The starting design is a 72-residue minibinder that lays a strand and a helix against its target, an acyl-CoA thioesterase from Pseudomonadota. All structures and binding effects here are model predictions, not experimental findings.

Target sequence: MNPHVFDQAIALTATADGEYTGATSPAYANMVGPFGGITAATVLNAVMLHPALLGEPLSLTVNFCAAMADGPFTVSAQPVRTNRSTQHWVMAVTQITASGDTETVVTASAVTAARRETWS

Starting binder: DDDDDDFVPAQLRVYVEEGEDGELEFRAELTPLDDDDDDDPFLRALGQEIRDLLNFLRHLTGRDPRVVVVVN

Predicted structure:
């Protein structure tokens, strides 16, 4: 995969701390099922871009709740607990339907952790 | 068009774990949440996308551990 295509596919624009807008990518369009891996990467990117981020990703759980439509979407990512060396995150992806309703298509959680400088 | 009949809800878990030899591993566990077992094209497509996610994790952590993928 061309790195520029991946970088563009996960691109997010912050609208507030922990609130982002993005859009589905034609390069990943028409895949069977959810946009699983690219959507998970986008949700993780929302965490990585958050100004309160502590550490680096340790775990990610993504629930693909409903079919995601091609087009724009909103990602939220919030640090819901910050400990000494870990941080716990909740995330969601929403889209506005043709009827104007907001639908949650993905929920997720993550743990980030401070990097240990020695592994002995 | 309103053709969304191929969706299968699922859970993906990805985490970093220390293996028995002290080396880090990326583990990815995919669990389809539909009790129908006829989704081979879905699982194949989703598995390909997991590779891109794992490459992103390598970039973010600066690590290149071995990878274990489990489909439940």
């Amino acid at each position: 995969m061309n790195p520029h295509v991946f970088d563009q596919a996960i691109a997010l624009t912050a609208t507030a701390d922990g609130e982002y807008t993005g859009a589905t990518s034609p390069a990943y369009a028409n895949m069977v099922g959810p946009f699983g891996g690219i959507t998970a990467a986008t949700v993780l990117n929302a965490v990585m871009l958050h100004p309160a981020l502590l550490g680096e990703p340790l775990s990610l759980t993504v629930n693909f709740c409903a079919a995601m439509a091609d087009g724009p979407f909103t990602v939220s990512a919030q640090p819901v607990r910050t400990n000494r060396s870990t941080q716990h995150w909740v995330m969601a992806v929403t889209q506005i339907t043709a009827s104007g309703d907001t639908e949650t298509v993905v929920t997720a959680s993550a743990v980030t952790a401070a990097r240990r400088e020695t592994w002995s | 068009d309103d053709d969304d009949d191929d969706f299968v809800p699922a859970q993906l878990r990805v985490y970093v774990e220390e293996g028995e030899d002290g080396e880090l591993e990326f583990r990815a566990e995919l669990t389809p949440l539909d009790d129908d077992d006829d989704d081979d094209p879905f699982l194949r497509a989703l598995g390909q996308e997991i590779r891109d996610l794992l490459n992103f994790l390598r970039h973010l952590t600066g690590r290149d551990p071995r990878v274990v993928v489990v489909v439940n």

Binder Ala10, Leu12, Val14 and Val16 pair through backbone hydrogen bonds with target Phe64, Val62, Leu60 and Leu58, respectively. Just before this strand, binder Phe7 rests against target Pro34 and residues 64–67. Along the binder's helix, Glu49 and Asp52 supply hydrogen bonds, while Leu53, Phe56, Leu57 and Leu60 cover a largely nonpolar surface. Mutations are always in the binder, and each mutant is made from the template, the best design so far.

## Mutant 1

The predicted effect of Asp52Val + Leu53Gln + Leu57Phe on binding, judged against the template, is a reduction. Valine cannot make Asp52's hydrogen bond to target Tyr28. Gln53 leaves target Ala40 and Ala41 for Gly37 and Ile38, and Phe57 keeps target Leu44 but loses Pro57. Any of these changes could contribute.

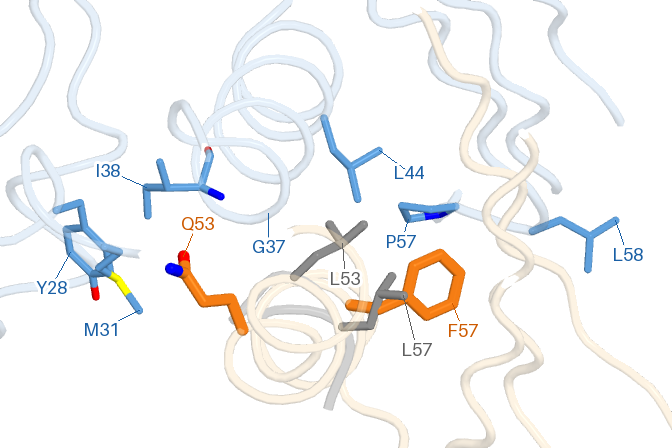
Leu53Gln and Leu57Phe near target Gly37, Ile38, Leu44 and Pro57, with the old binder laid onto the new pose (old side chains gray, new orange, target residues blue). Here and below, any dashes link polar atoms that lie close in one sampled model; the discussion ignores those that don't recur across predictions.

## Mutant 2

Once Ile50Arg + Phe56Trp + Arg63Phe is introduced, the modelled interaction weakens. Phe56 sits among target Phe6, Ile10, Ala41, Leu44 and Asn45. Tryptophan, perhaps too bulky there, keeps Phe6 but moves toward Tyr28, Gly37 and Ile38 as the pose shifts. Phe63 gives up the salt bridge to target Glu56, and position 50 stays off the interface.

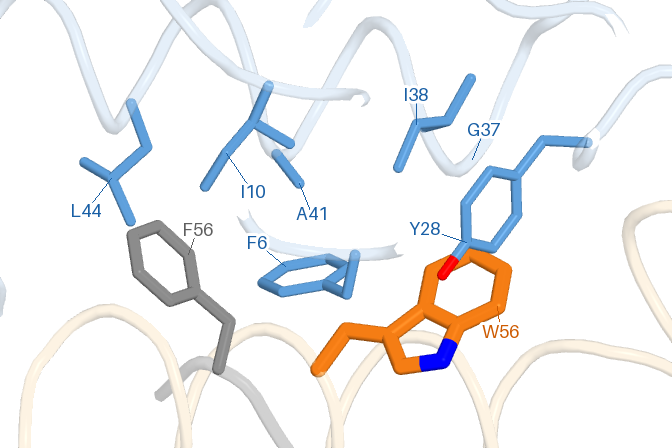
Phe56Trp with target Phe6, Tyr28, Gly37 and Ile38.

## Mutant 3

Benchmarked against the template, Arg13Tyr + Phe56Tyr ranks about equally for predicted binding. Tyr56 keeps phenylalanine's neighbours and adds a hydrogen bond to target Asn45, while Tyr13 only grazes target Thr61, which arginine lay against. The site around binder position 56 appears to accept either six-membered ring.

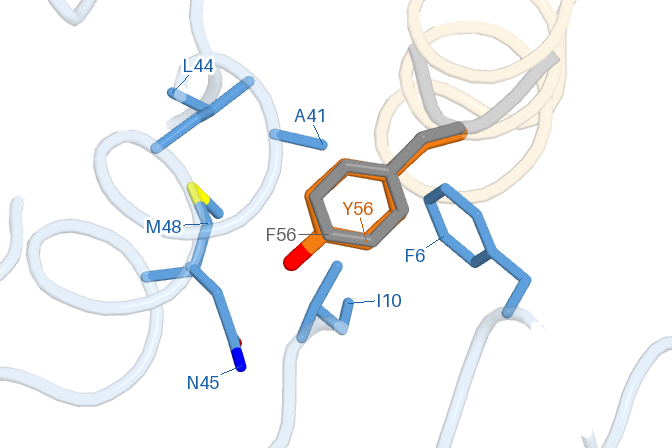
Phe56Tyr with target Phe6, Ile10, Ala41, Leu44 and Asn45.

## Mutant 4

With Arg13Glu + Phe56Ile, binding drops, per the model. The shorter, branched isoleucine reaches only target Phe6 and Ala41, suggesting that it underfills the site. Glu13 loosens the contact with target Thr61, and binder Asp52 loses its hydrogen bond to target Tyr28.

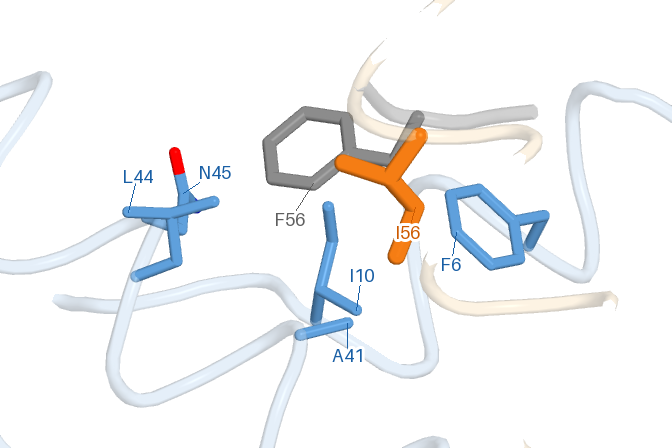
Phe56Ile with target Phe6, Ile10, Ala41 and Leu44.

## Mutant 5

Next to the template, Asp6Gly + Asp40Glu is predicted to bind about equally well. Neither loop aspartate holds on to the target, and of their replacements only Gly6 brushes it, at Gly33.

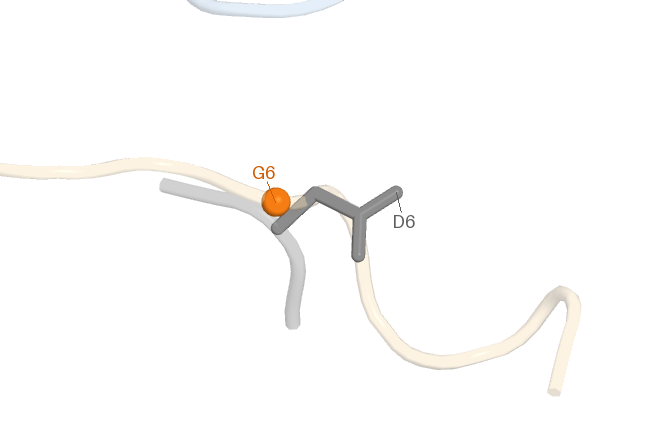
Asp6Gly, with no target residue close enough to be drawn.

## Mutant 6

Asp6Glu + Leu53Gln + Leu60Met seems to diminish predicted affinity. Glu6 stays clear of the target. As the pose shifts, Gln53 again leaves target Ala40 and Ala41, now hydrogen bonding to Tyr28 in place of binder Asp52. Met60 loses leucine's hold on target Leu44, Met48 and Pro57. Both Gln53 mutants fare worse, hinting that the alanine patch prefers a nonpolar partner.

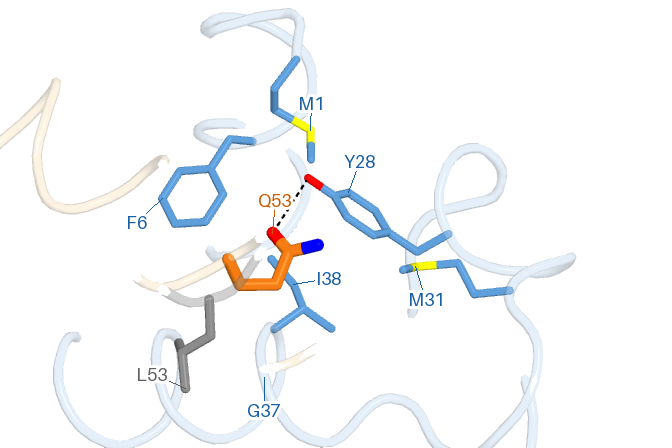
Leu53Gln near target Tyr28, Gly37 and Ile38, with the old binder laid onto the new pose.

## Mutant 7

For Leu12Phe + Arg13Met, the computed effect on binding is a reduction. In the template, Leu12 pairs with target Val62 and Arg13 lies against target Thr61. The mutant cannot be placed reliably, so its contacts offer no explanation.

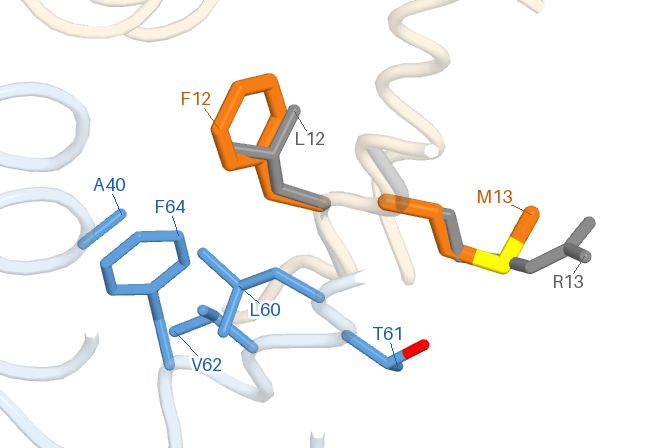
Leu12Phe + Arg13Met with target Thr61, Val62 and Phe64.

## Mutant 8

Once Pro9Ile + Glu49Lys is introduced, the predicted interaction weakens. Glu49 accepts hydrogen bonds from the backbone of target Gly36 and Gly37, near the start of a helix, where exposed amide groups suit a carboxylate. Lysine cannot accept these bonds, a plausible cause of the decline. Binder Asp52 also loses its contacts, while Ile9, like proline, merely skims target Phe64.

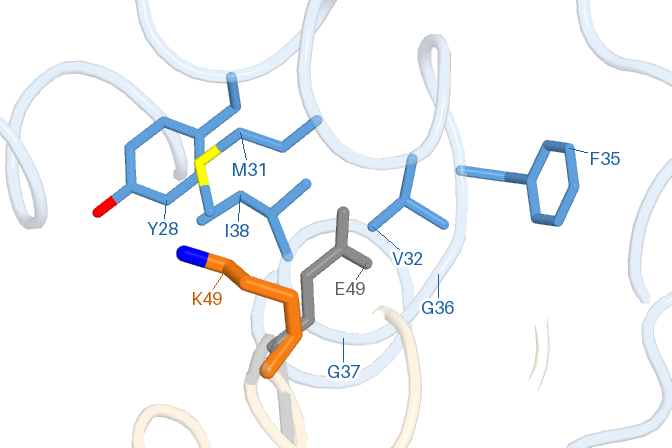
Glu49Lys with target Phe35, Gly36 and Gly37.

## Mutant 9

Against the template, Gln11His + Val14Pro + Phe56Leu ranks far lower for predicted binding. No dependable pose emerges, so we can only reason from chemistry. Proline lacks the amide hydrogen used in strand pairing and may disrupt the link to target Leu60. The mutant also replaces the glutamine that bonds to target Asn63 and removes the ring at binder position 56.

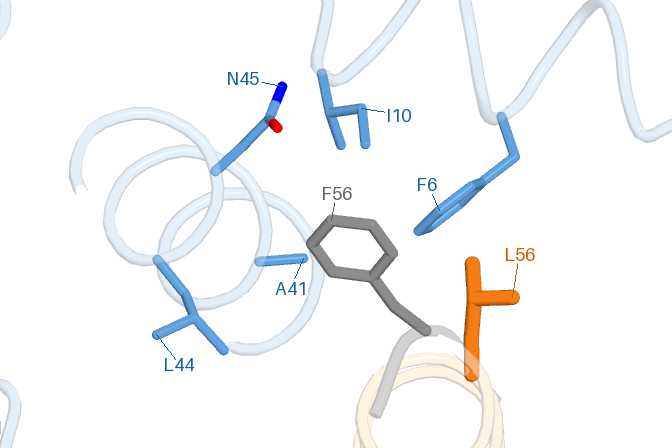
Phe56Leu with target Phe6, Ile10, Ala41 and Leu44.

## Mutant 10

With Asp36His + Phe42Tyr, modelled binding rises. Phe42 lies against target Gly33 and Pro34, whereas Tyr42 keeps only Gly33 in this model. Position 36 remains off the interface, and binder Arg13 leaves target Thr61. These contacts do not explain the gain. Both mutations enter the template.

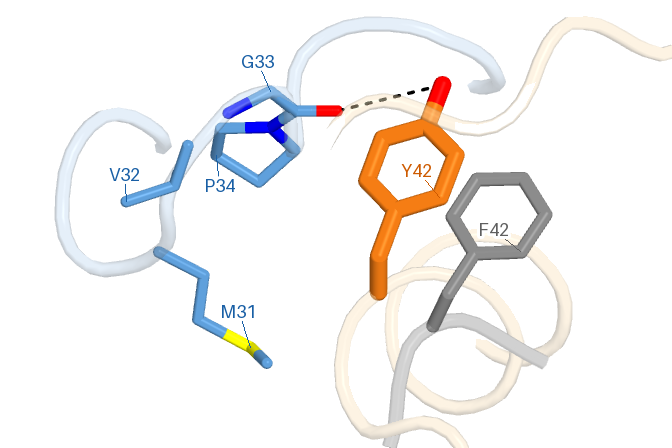
Phe42Tyr with target Gly33 and Pro34.

## Mutant 11

Next to the new template, Phe7Leu + Leu46Val is expected to bind worse. Leu7 keeps target Cys65, Ala66 and Ala67 but loses Phe64. Val46 hardly reaches target Gly36 and Phe64, both of which leucine contacts. Shrinking the two side chains probably leaves target Phe64 poorly covered.

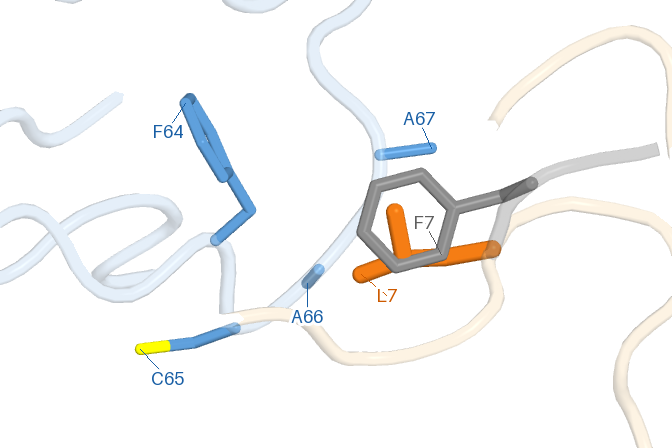
Phe7Leu with target Phe64, Cys65, Ala66 and Ala67.

## Mutant 12

Leu12Met + Tyr42Arg seems to diminish predicted affinity sharply. Met12 preserves both the pairing with target Val62 and the contact with Phe64. Arg42 loses tyrosine's contact with target Gly33, and binder Leu46 and Asp52 slip off target Phe64 and Phe6, respectively. A flat ring may suit that glycine better than a flexible charged chain, though neither mutation is tested alone.

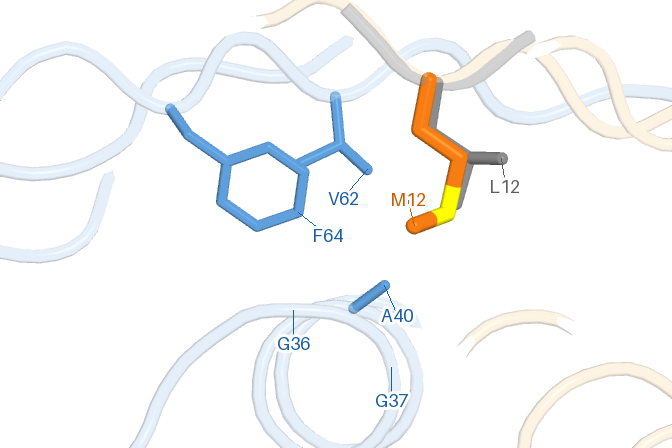
Leu12Met with target Val62 and Phe64.

## Mutant 13

The predicted effect of Asp1Ser + His59Arg, judged against the template, is an improvement. His59 has no lasting partner, but the longer, positively charged arginine forms a salt bridge with target Asp7. Position 1 stays away from the target, so the bridge is the likelier cause. Both mutations are carried forward.

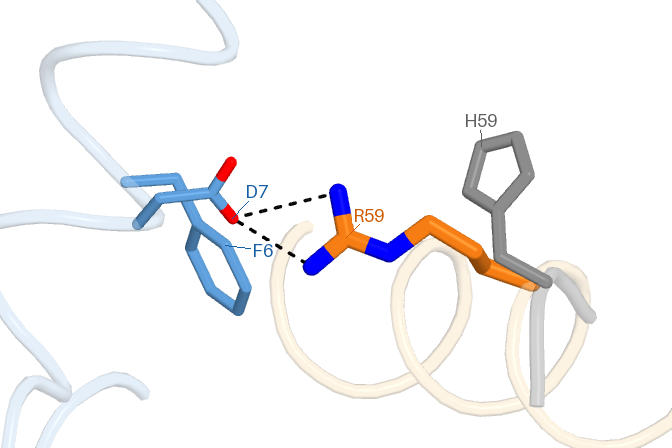
His59Arg with target Phe6 and Asp7.

## Mutant 14

Once Val16Leu + Leu46Ile is introduced, the modelled interaction persists essentially unaltered. Leu16 keeps the backbone bond to target Leu58 without valine's side-chain packing. Ile46 keeps target Gly36 but loses Phe64, while binder Glu49 gains target Ile38. These conservative swaps appear tolerated together, and the template stays.

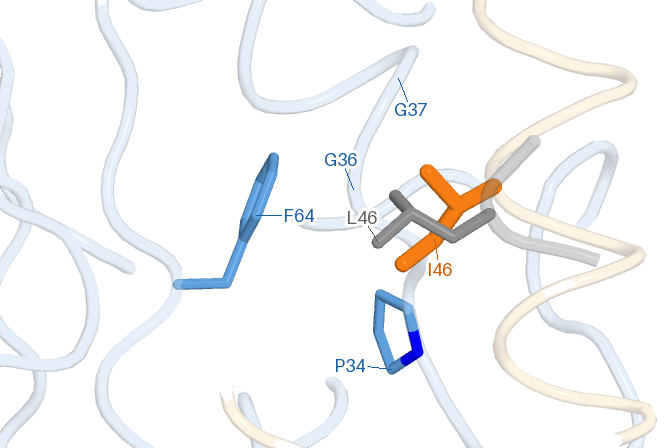
Leu46Ile with target Gly36 and Phe64.

## Mutant 15

Benchmarked against the template, Phe7Ile + Asp52Ala + Arg59Ile ranks lower for predicted binding. Ile7 loses target Phe64 and Cys65. Ala52 trades target Phe6 and the Tyr28 hydrogen bond for Ile38, and Ile59 exchanges the salt bridge for contact with target Phe6. The new contacts apparently fail to repay the losses.

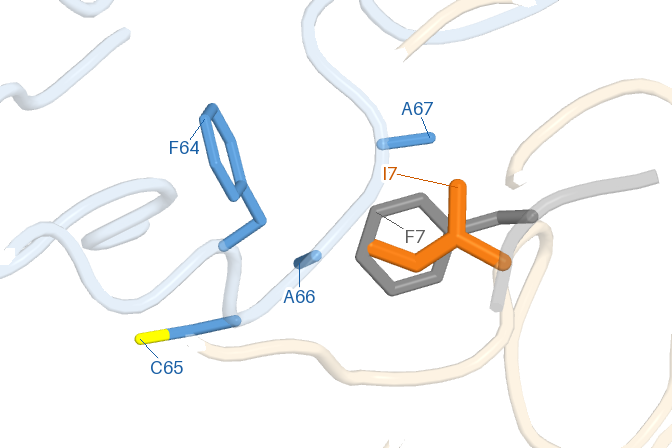
Phe7Ile with target Phe64, Cys65, Ala66 and Ala67.

## Mutant 16

With Asp3Asn + Glu17Gln + Glu18Pro, binding rises, per the model. Unlike aspartate, Asn3 lightly touches target Met31, Ala67 and Met68. Positions 17 and 18 remain off the interface, and binder Leu57 loses target Leu44. The contacts give no clear reason for the gain. All three mutations join the template.

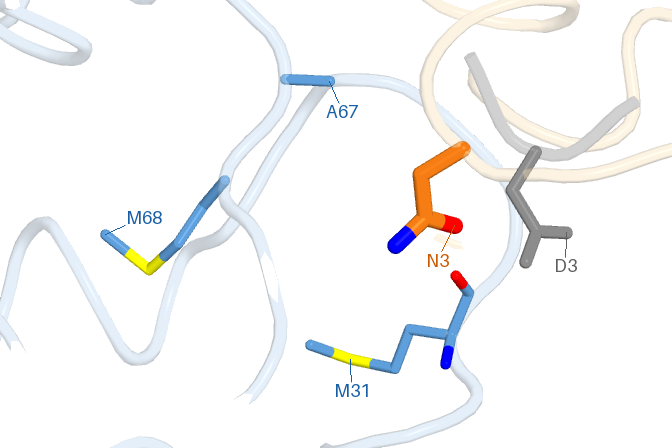
Asp3Asn with target Met31, Ala67 and Met68.

## Mutant 17

Next to the template, Asn3Asp + Thr61Ile is predicted to bind about equally well. Like threonine, Ile61 rests against target Glu56 and bonds to Arg115 through a backbone group, so the hydroxyl looks dispensable. Restoring Asp3 removes the light loop contacts, suggesting that mutant 16 owes little to Asn3. The template stays.

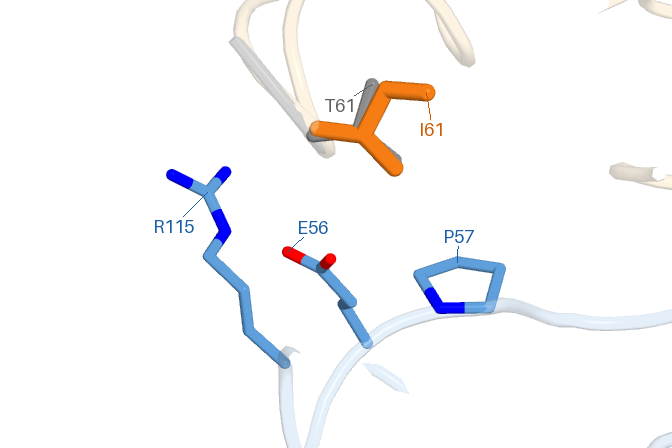
Thr61Ile with target Glu56, Pro57 and Arg115.

## What the target wants

The best design is mutant 16, which carries Asp1Ser + Asp3Asn + Glu17Gln + Glu18Pro + Asp36His + Phe42Tyr + His59Arg. It is predicted to bind far better than the start, with a confidently modelled interface.

Final binder: SDNDDDFVPAQLRVYVQPGEDGELEFRAELTPLDDHDDDDPYLRALGQEIRDLLNFLRRLTGRDPRVVVVVN

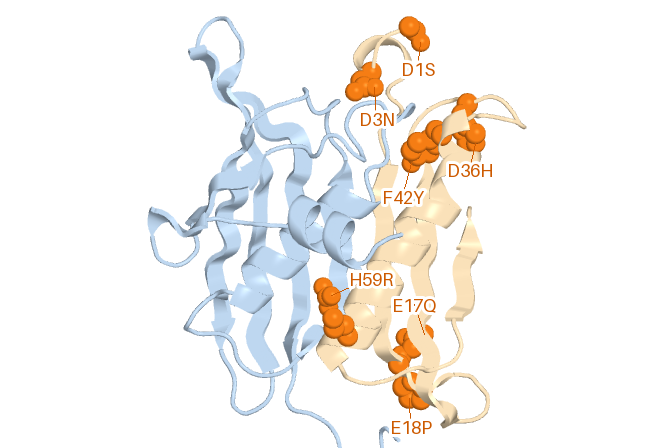
The whole final complex, with the target pale blue, the binder pale orange and side chains that differ from the start as orange spheres.

Because mutations come in groups, preferences at single positions are inferences. The predictions favor an unbroken binder strand from position 10 to 16, paired with target residues 58–64. They favor rings at three binder positions: phenylalanine at 7 against target Phe64–Ala67, tyrosine at 42 over target Gly33, and phenylalanine or tyrosine at 56 between target Phe6 and Leu44. Binder leucines 53, 57 and 60 complete the nonpolar face.

The favored polar contacts are binder Glu49 with the backbone of target Gly37, binder Asp52 with target Tyr28, and binder Arg59 with target Asp7. The predictions argue against proline at binder position 14, positive charge at 42 or 49, glutamine at 53, smaller side chains at 7 or 52, and tryptophan or aliphatic residues at 56.